Designing a nanobody against a nuclear transport factor 2 family protein

The target, a nuclear transport factor 2 family protein from Hyphomicrobiales, has this sequence: MQTTSVSRQIADLDRALLEQRFATVLELCSKGDVEGVAAYFTPDVVYAGGTWRYYLLAQRREGREACAEMLRALYVTYESLGSRIDFLTVEGDRAALKRTTRLRHRGNGKVADVAICNFLRLRDGLICEYSEFPDTLAIAELDE

The starting nanobody has this sequence: EVQLVESGGGLVQAGGSLRLSCVASGIDFSKNIFAWYRQPPGNERDWVATIYIDAAMYADSVKGRFTVSRDNAKNTLYLQMNSLEPEDTATYYCWDYMNRIWGQGTLVTVSS

Folding the sequences together gives this model.
């Protein structure tokens, strides 16, 4: 039997529950349910930026509605055909999520599996800050 | 120089239909992302629909009743509103995502 501490067991349980929550959020994304996704944000959520080259998703956005507006632009451009969580690391109120999402570009019909990293901060079980870093070469090829 | 001008609003009976237009000038219309928002009296703006090329997303409250479309030759965005309800009463705005410009709005009043 491997040695475990109470702190490690609590962290493992917290990660498992958080992983289920992120899986639910990703399923809402694949349904295009931006309002459902935004319900997992605090009202004062901050998108801290990322590497989406051609959209407002590279820039800081503040507030639930600004983030929802940004997500609508993303999901009207790319359809999520499903996601796999590759791993999740949790430390305190911070999480790092790596996922692989199959995206279809709605303008040209191209499909690709895109690795995406999210860095998140949580408050009261909701996302209060996040950033998003897709594989930019995969996105560039998907955009043409 | 970038301008969005909405039209087509008016008074309509519940169950009726209206088509709103948003004419854009000073922009590259064909590859832009546009949205319709609405502001009910005394409330904040609510998202209605977003369009990119021929792909569209809709708020749950309007799905199946409203259709957003575009005519690239006329630089015009449309919102077809069917089966109107009193709760659809609002000033309707078009929004240009890339230039971050609002139109001036067009009032729709749905009477019961």
């Amino acid at each position: 039997m491997q040695t475990t501490s109470v702190s490690r067991q609590i962290a493992d349980l917290d990660r498992a529950l958080l992983e289920q929550r992120f899986a639910t959020v990703l399923e809402l994304c694949s349904k295009g349910d931006v309002e459902g996704v935004a319900a997992y944000f605090t009202p004062d959520v901050v998108y801290a930026g990322g590497t989406w080259r051609y959209y407002l998703l590279a820039q800081r956005r503040e507030g639930r509605e600004a983030c929802a507006e940004m997500l609508r632009a993303l999901y009207v451009t790319y359809e999520s055909l499903g996601s796999r969580i590759d791993f999740l690391t949790v430390e305190g109120d911070r999480a790092a999520l790596k996922r692989t999402t199959r995206l279809r570009h709605r303008g040209n019909g191209k499909v690709a599996d895109v690795a995406i990293c999210n860095f998140l901060r949580l408050r009261d079980g909701l996302i209060c800050e996040y950033s998003e870093f897709p594989d930019t070469l995969a996105i560039a090829e998907l955009d043409e | 120089e970038v301008q969005l001008v909405e039209s087509g609003g008016g008074l309509v009976q519940a169950g009726g239909s209206l088509r709103l237009s948003c004419v854009a000038s000073g922009i590259d219309f064909s590859k832009n992302i546009f949205a319709w928002y609405r502001q009910p009296p005394g409330n904040e703006r609510d998202w209605v629909a977003t369009i990119y090329i021929d792909a569209a997303m809709y708020a749950d409250s309007v799905k199946g009743r409203f259709t957003v479309s575009r005519d690239n030759a006329k630089n015009t965005l449309y919102l077809q509103m069917n089966s109107l309800e009193p709760e659809d009463t609002a000033t309707y705005y078009c929004w240009d995502y890339m230039n971050r410009i609002w139109g001036q709005g067009t009032l729709v009043t749905v009477s019961s």

Residues are numbered sequentially along each chain, without an antibody numbering scheme. All structures and binding outcomes here are computed, not measured.

The site centers on a target helix bearing Glu69, Arg72, Ala73, Tyr75, Val76 and Thr77, flanked by the stretch from Tyr54 to Arg61 and by His105 to Gly107. The nanobody meets it with its CDR loops and with framework residues Tyr37 and Trp47. Each trial mutates the best nanobody so far, called the parent sequence, and is compared with it.

Trial 1 combines Ala55Gly in CDR2 with Tyr97Glu in CDR3, and predicted affinity falls sharply. Ala55 rests against target Arg106, while Tyr97 contacts target Ala73 and Glu69 and hydrogen-bonds to the latter's backbone. The variant has no reliable pose. Lost packing and a new negative charge beside target Glu69 are plausible causes.

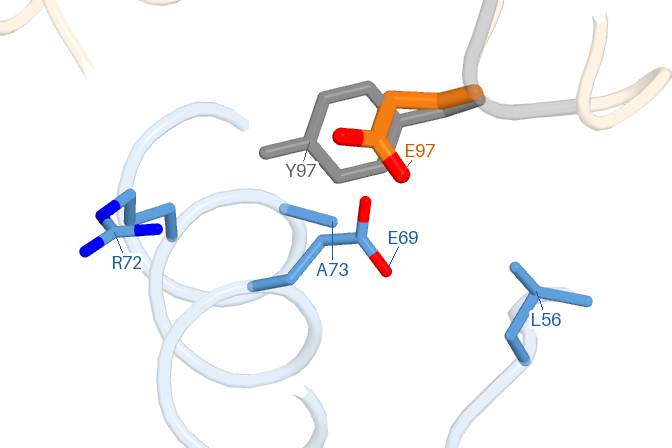
Tyr97Glu on the parent's pose near target Leu56, Glu69, Arg72 and Ala73, with the old side chain gray, the new one orange and the target's residues blue. Here and below, any dashes link polar atoms that lie close in one sampled model; only those that persist from model to model count as bonds in the text.

Trial 2 makes Tyr52Leu and Ala59Val in CDR2, and the predicted effect is strongly negative. Tyr52 lies against target Val76, Thr77 and His105, whereas Ala59 has no lasting contact. No dependable complex emerges. Leucine may be too short to replace the ring, though the two mutations cannot be separated.

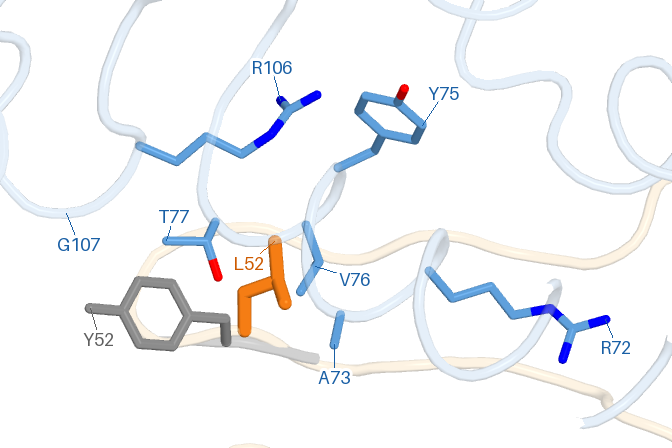
Tyr52Leu on the parent's pose, near target Val76, Thr77 and Arg106.

Trial 3, with Ile33Leu in CDR1 and Ala56Ser and Met57Leu in CDR2, is heavily disfavored by the calculation. In the parent, Ile33 touches target Tyr55 and Ala73, Ala56 grazes target Val76, and Met57 covers target Tyr75 and Val76. The variant's placement is uncertain. Both leucines preserve hydrophobicity but alter branching, so shape may matter here.

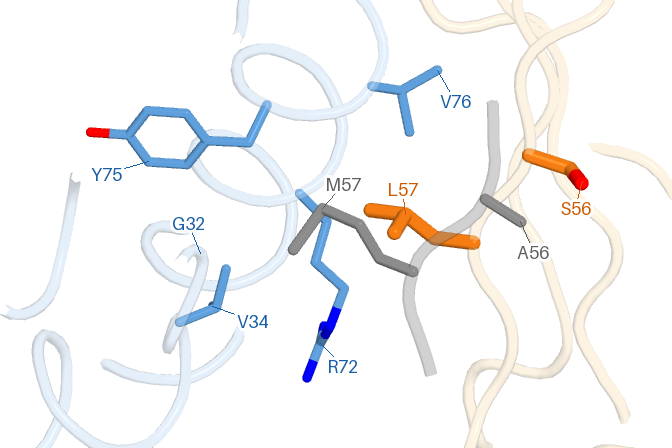
Met57Leu and Ala56Ser with target Arg72, Tyr75 and Val76.

Trial 4 makes Ala55His alone, and predicted affinity rises. Histidine keeps alanine's packing against target Arg106 and adds a hydrogen bond to that residue's backbone. Its polar ring reaches a partner that a methyl group cannot use, which probably explains the gain. His55 joins the parent sequence.

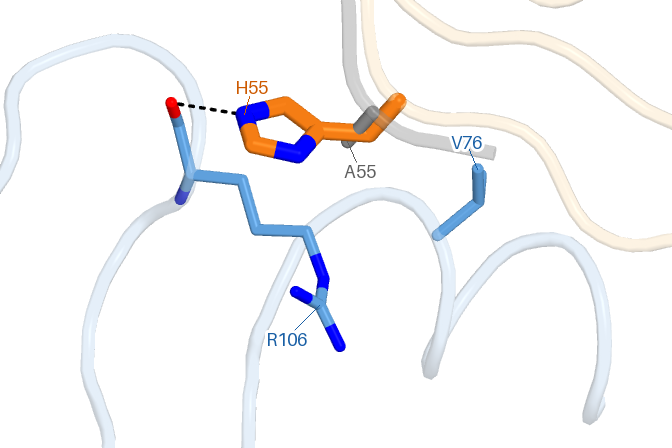
Ala55His with target Val76 and Arg106.

In trial 5, Tyr52Leu with Ala56Pro is predicted to diminish binding greatly. The model cannot settle on a pose. Leucine again replaces the ring spanning target Val76, Thr77 and His105, while proline, at a position that only brushes target Val76, may constrain the CDR2 backbone unfavorably.

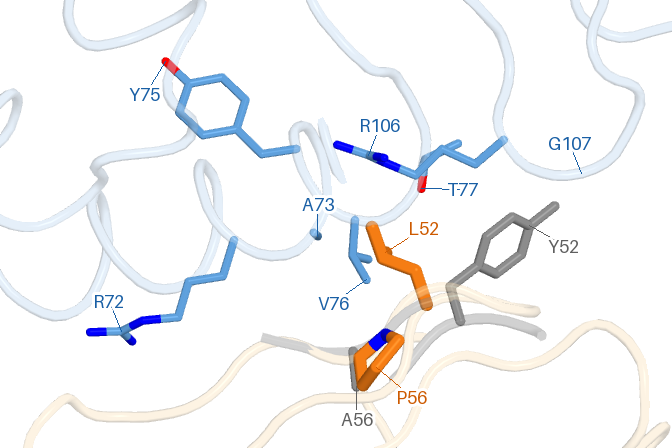
Tyr52Leu and Ala56Pro on the parent's pose, near target Val76, Thr77 and Arg106.

Trial 6 pairs Met57Trp with Met98Phe in CDR3, and predicted affinity drops steeply. Met57 now lies across target Arg72, Tyr75 and Val76, and Met98 meets target Tyr55 through packing and a backbone hydrogen bond. The variant finds no convincing placement, perhaps because a rigid ring cannot follow a surface that flexible methionine fits.

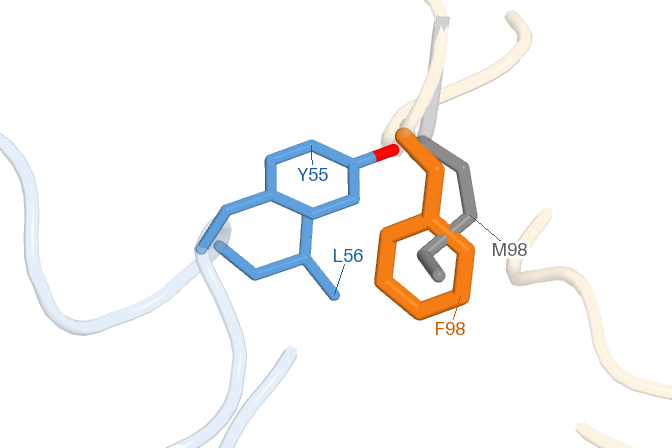
Met98Phe on the parent's pose, beside target Tyr55 and Leu56.

Trial 7 introduces Ile51Met in CDR2 and Arg100Glu in CDR3, with a large negative predicted effect. Ile51 hardly reaches target Val76. Arg100 has mixed surroundings, forming a salt bridge with target Glu69 while sitting near the like charge of target Arg61. Reversing its charge would exchange attraction and repulsion, but without a trustworthy pose the cause remains open.

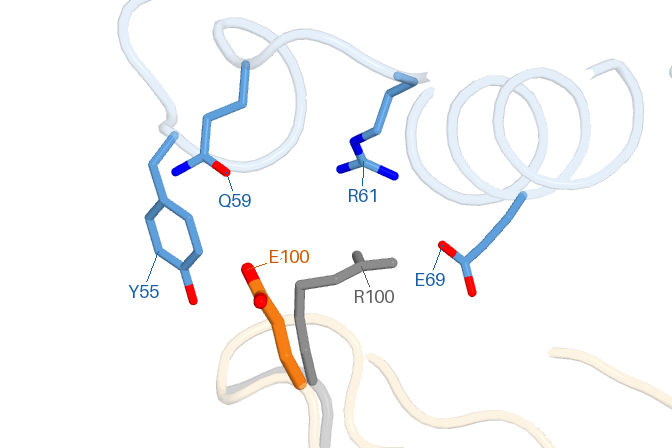
Arg100Glu on the parent's pose, near target Tyr55, Gln59, Arg61 and Glu69.

Trial 8 makes His55Ile and Arg100Pro, which the calculation strongly disfavors. Ile55 contacts target Val76 and Arg106 but lacks histidine's hydrogen bond. Pro100 leans on target Tyr55, giving up both the salt bridge to target Glu69 and the repulsion from Arg61. The new nonpolar contacts apparently do not repay the lost polar ones.

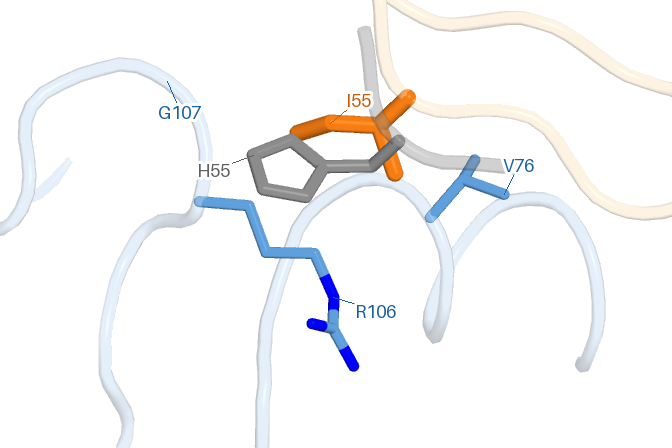
His55Ile with target Val76, Arg106 and Gly107.

With Ile53Val in CDR2, Tyr97Arg and Arg100Tyr in trial 9, predicted affinity falls a long way. The nanobody shifts position, and none of the three new residues holds a contact. Ile33 also leaves target Ala73, and Trp95 loses its hydrogen bond to target Glu69. Ile53 only skims target Gly107 in the parent, so the loss of the ring at 97 or the salt bridge at 100 seems a likelier cause.

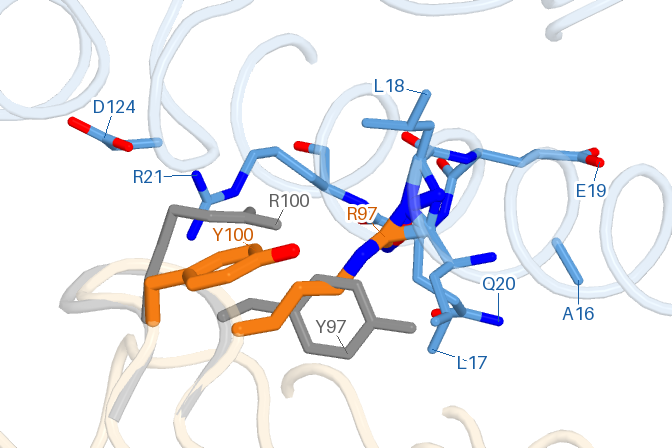
Tyr97Arg and Arg100Tyr, with the old binder laid onto the new pose near target Leu17, Glu19, Gln20 and Arg21.

Trial 10 makes only Thr50Val in CDR2, and it is predicted to diminish binding severely. Thr50 sits against target Val76, and the variant has no reliable pose. Valine is nearly the same shape, with a methyl replacing the hydroxyl. The hydroxyl may support the nanobody's own structure, but the interface contacts do not explain this result.

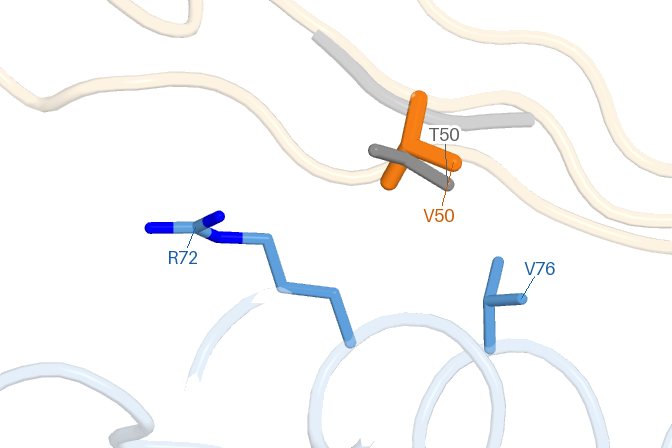
Thr50Val on the parent's pose, near target Arg72 and Val76.

Trial 11 changes CDR3 with Tyr97Phe, Met98Trp and Arg100Glu, and the predicted effect is positive. Phe97 retains target Glu69 and Ala73 and adds Leu56, which may suit a ring without a hydroxyl. Trp98 meets target Leu56 in place of Tyr55. Glu100 has no stable partner, so both of arginine's charge interactions disappear. Elsewhere, Tyr37 gains a hydrogen bond to target Glu69, and nanobody Asp60 approaches the like charge of target Glu35. No single mutation can take the credit, and all three enter the parent sequence. Since Arg100Glu also appears in trial 7, its effect must be read with its companions.

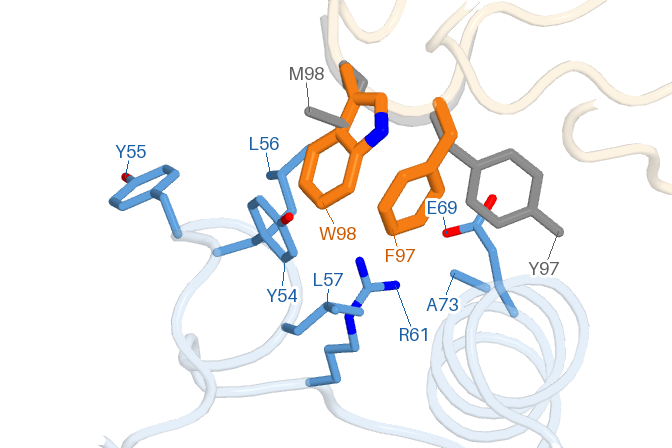
Tyr97Phe and Met98Trp with target Tyr55, Leu56, Glu69 and Ala73.

Trial 12 combines Thr50Trp, Tyr52Ser and Met57Trp, and the calculation disfavors it by a wide margin. All three original residues touch target Val76, and the variant cannot be placed with confidence. Two bulky indoles may crowd this patch, while serine removes the ring that extends to target Thr77 and His105.

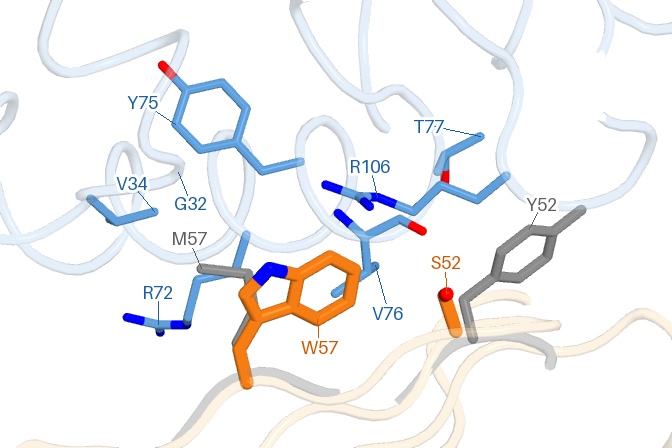
Met57Trp and Tyr52Ser on the parent's pose, near target Arg72, Tyr75, Val76 and Thr77.

Trial 13 makes Trp95Arg and Trp98Met in CDR3, and the pair is predicted to boost binding. At 95, a hydrogen bond to target Glu69 becomes a salt bridge, although Tyr37 loses its own bond to that glutamate. The restored Met98 contacts target Tyr54, where tryptophan touched Leu56. Charge pairing is an appealing explanation, but it is not tested alone. Both mutations are carried forward.

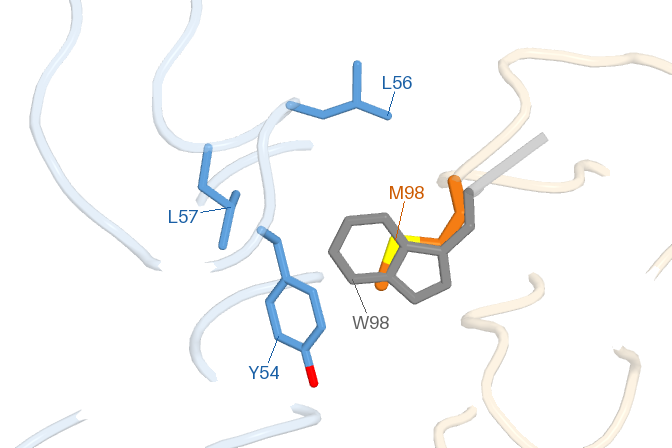
Trp98Met with target Tyr54, Leu56 and Leu57.

In trial 14, Arg95Val and Phe97Ser send predicted affinity sharply down. Valine loses the salt bridge to target Glu69. In the parent, Phe97 nestles among target Leu56, Leu57, Arg61, Glu69, Met70 and Ala73, whereas serine merely grazes Glu69. A new salt bridge from Glu100 to target Arg61 apparently cannot offset the lost charge pair and the emptied, partly hydrophobic pocket.

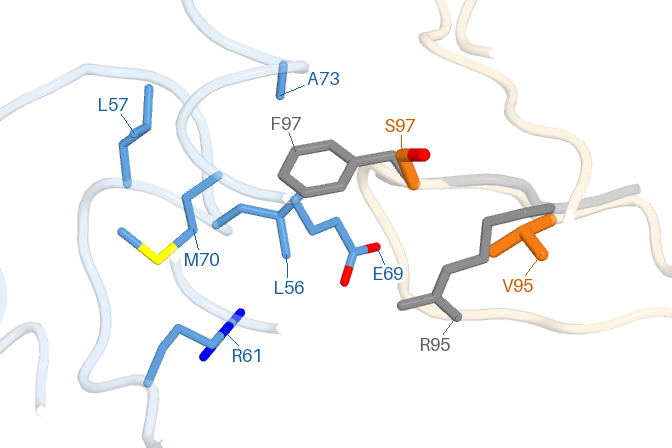
Phe97Ser and Arg95Val with target Leu56, Leu57, Arg61, Glu69, Met70 and Ala73.

Trial 15 makes Ile33Phe and Tyr52Phe, and the predicted effect is strongly negative. Phe33 keeps isoleucine's contacts with target Ala73 and Val76 and adds Leu56. Phe52 retains target Thr77 but exchanges Val76 and His105 for Tyr54. Arg95 gains packing against target Glu69, and Glu100 leaves target Leu56 and pairs with Arg61. The larger residue at 33 may push its neighbors out of place.

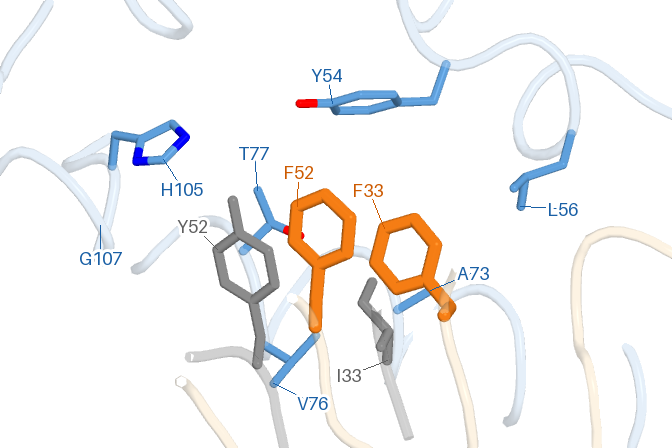
Ile33Phe and Tyr52Phe with target Tyr54, Leu56, Ala73, Val76, Thr77 and His105.

Trial 16, with Ile33Glu, Tyr52Gln and His55Ala, is predicted to diminish binding drastically. No credible pose results. Glutamate brings a charge toward nonpolar target Ala73 and Val76, glutamine removes the ring at 52, and alanine cannot make histidine's hydrogen bond to target Arg106. Any of these could contribute.

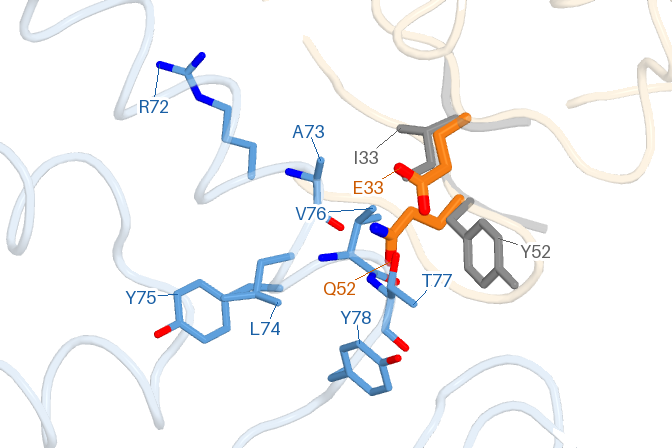
Tyr52Gln and Ile33Glu on the parent's pose, near target Ala73, Val76 and Thr77.

Trial 17 pairs Tyr52Phe with Ile53Phe, and predicted affinity falls. Here Phe52 preserves tyrosine's contacts with target Val76, Thr77 and His105, and Phe53 presses on Gly107, which isoleucine scarcely reaches. Tyr37 regains its hydrogen bond to target Glu69, but Phe97 loses target Leu57. These small changes do not clearly explain the decline.

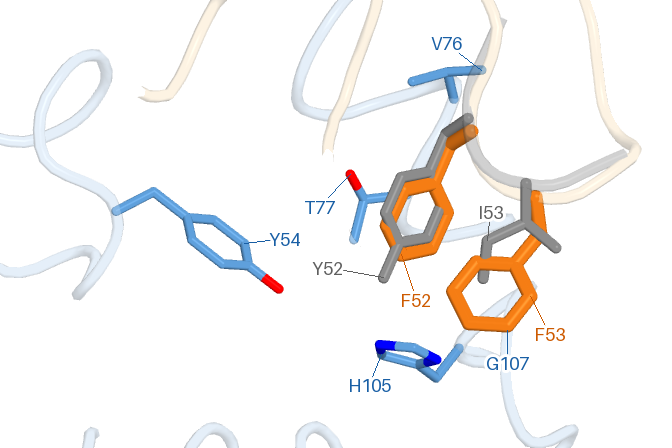
Tyr52Phe and Ile53Phe with target Val76, Thr77, His105 and Gly107.

The best design overall comes from trial 13 and differs from the start by Ala55His, Trp95Arg, Tyr97Phe and Arg100Glu. Its predicted binding is far better than that of the starting nanobody, and its interface is modelled with confidence.

Its sequence is: EVQLVESGGGLVQAGGSLRLSCVASGIDFSKNIFAWYRQPPGNERDWVATIYIDHAMYADSVKGRFTVSRDNAKNTLYLQMNSLEPEDTATYYCRDFMNEIWGQGTLVTVSS

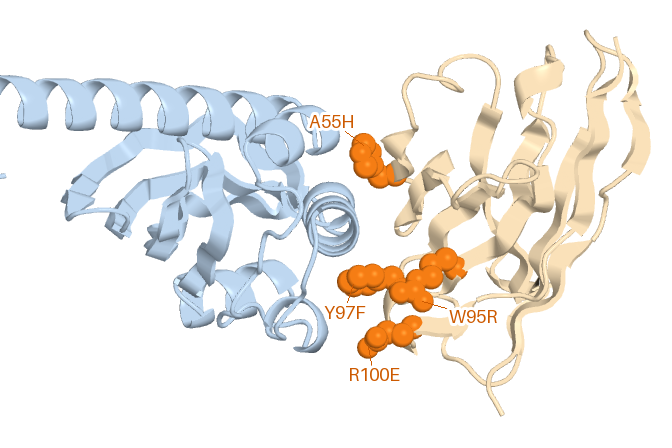
The whole final complex, with the target pale blue, the binder pale orange and the side chains that differ from the start as orange spheres.

The predictions favor a binder that surrounds target Val76 with closely fitting side chains: Ile33, Thr50, an aromatic Tyr52 and a flexible Met57. At 55 they favor a polar ring that can hydrogen-bond to target Arg106. In CDR3, the preferred combination is a positive charge at 95 facing target Glu69 and a hydrophobic ring at 97 among target Leu56, Leu57, Met70 and Ala73. Met98 and Glu100 add packing against target Tyr54 and Leu56, respectively. From the framework, Trp47 rests on target Arg72 and Tyr37 hydrogen-bonds to target Glu65.

The calculations argue against valine at 50, added bulk around target Val76, replacing Tyr52, and small or charged residues at 97. Only Ala55His and Thr50Val are tested singly, so the other preferences are inferences from mutations made together.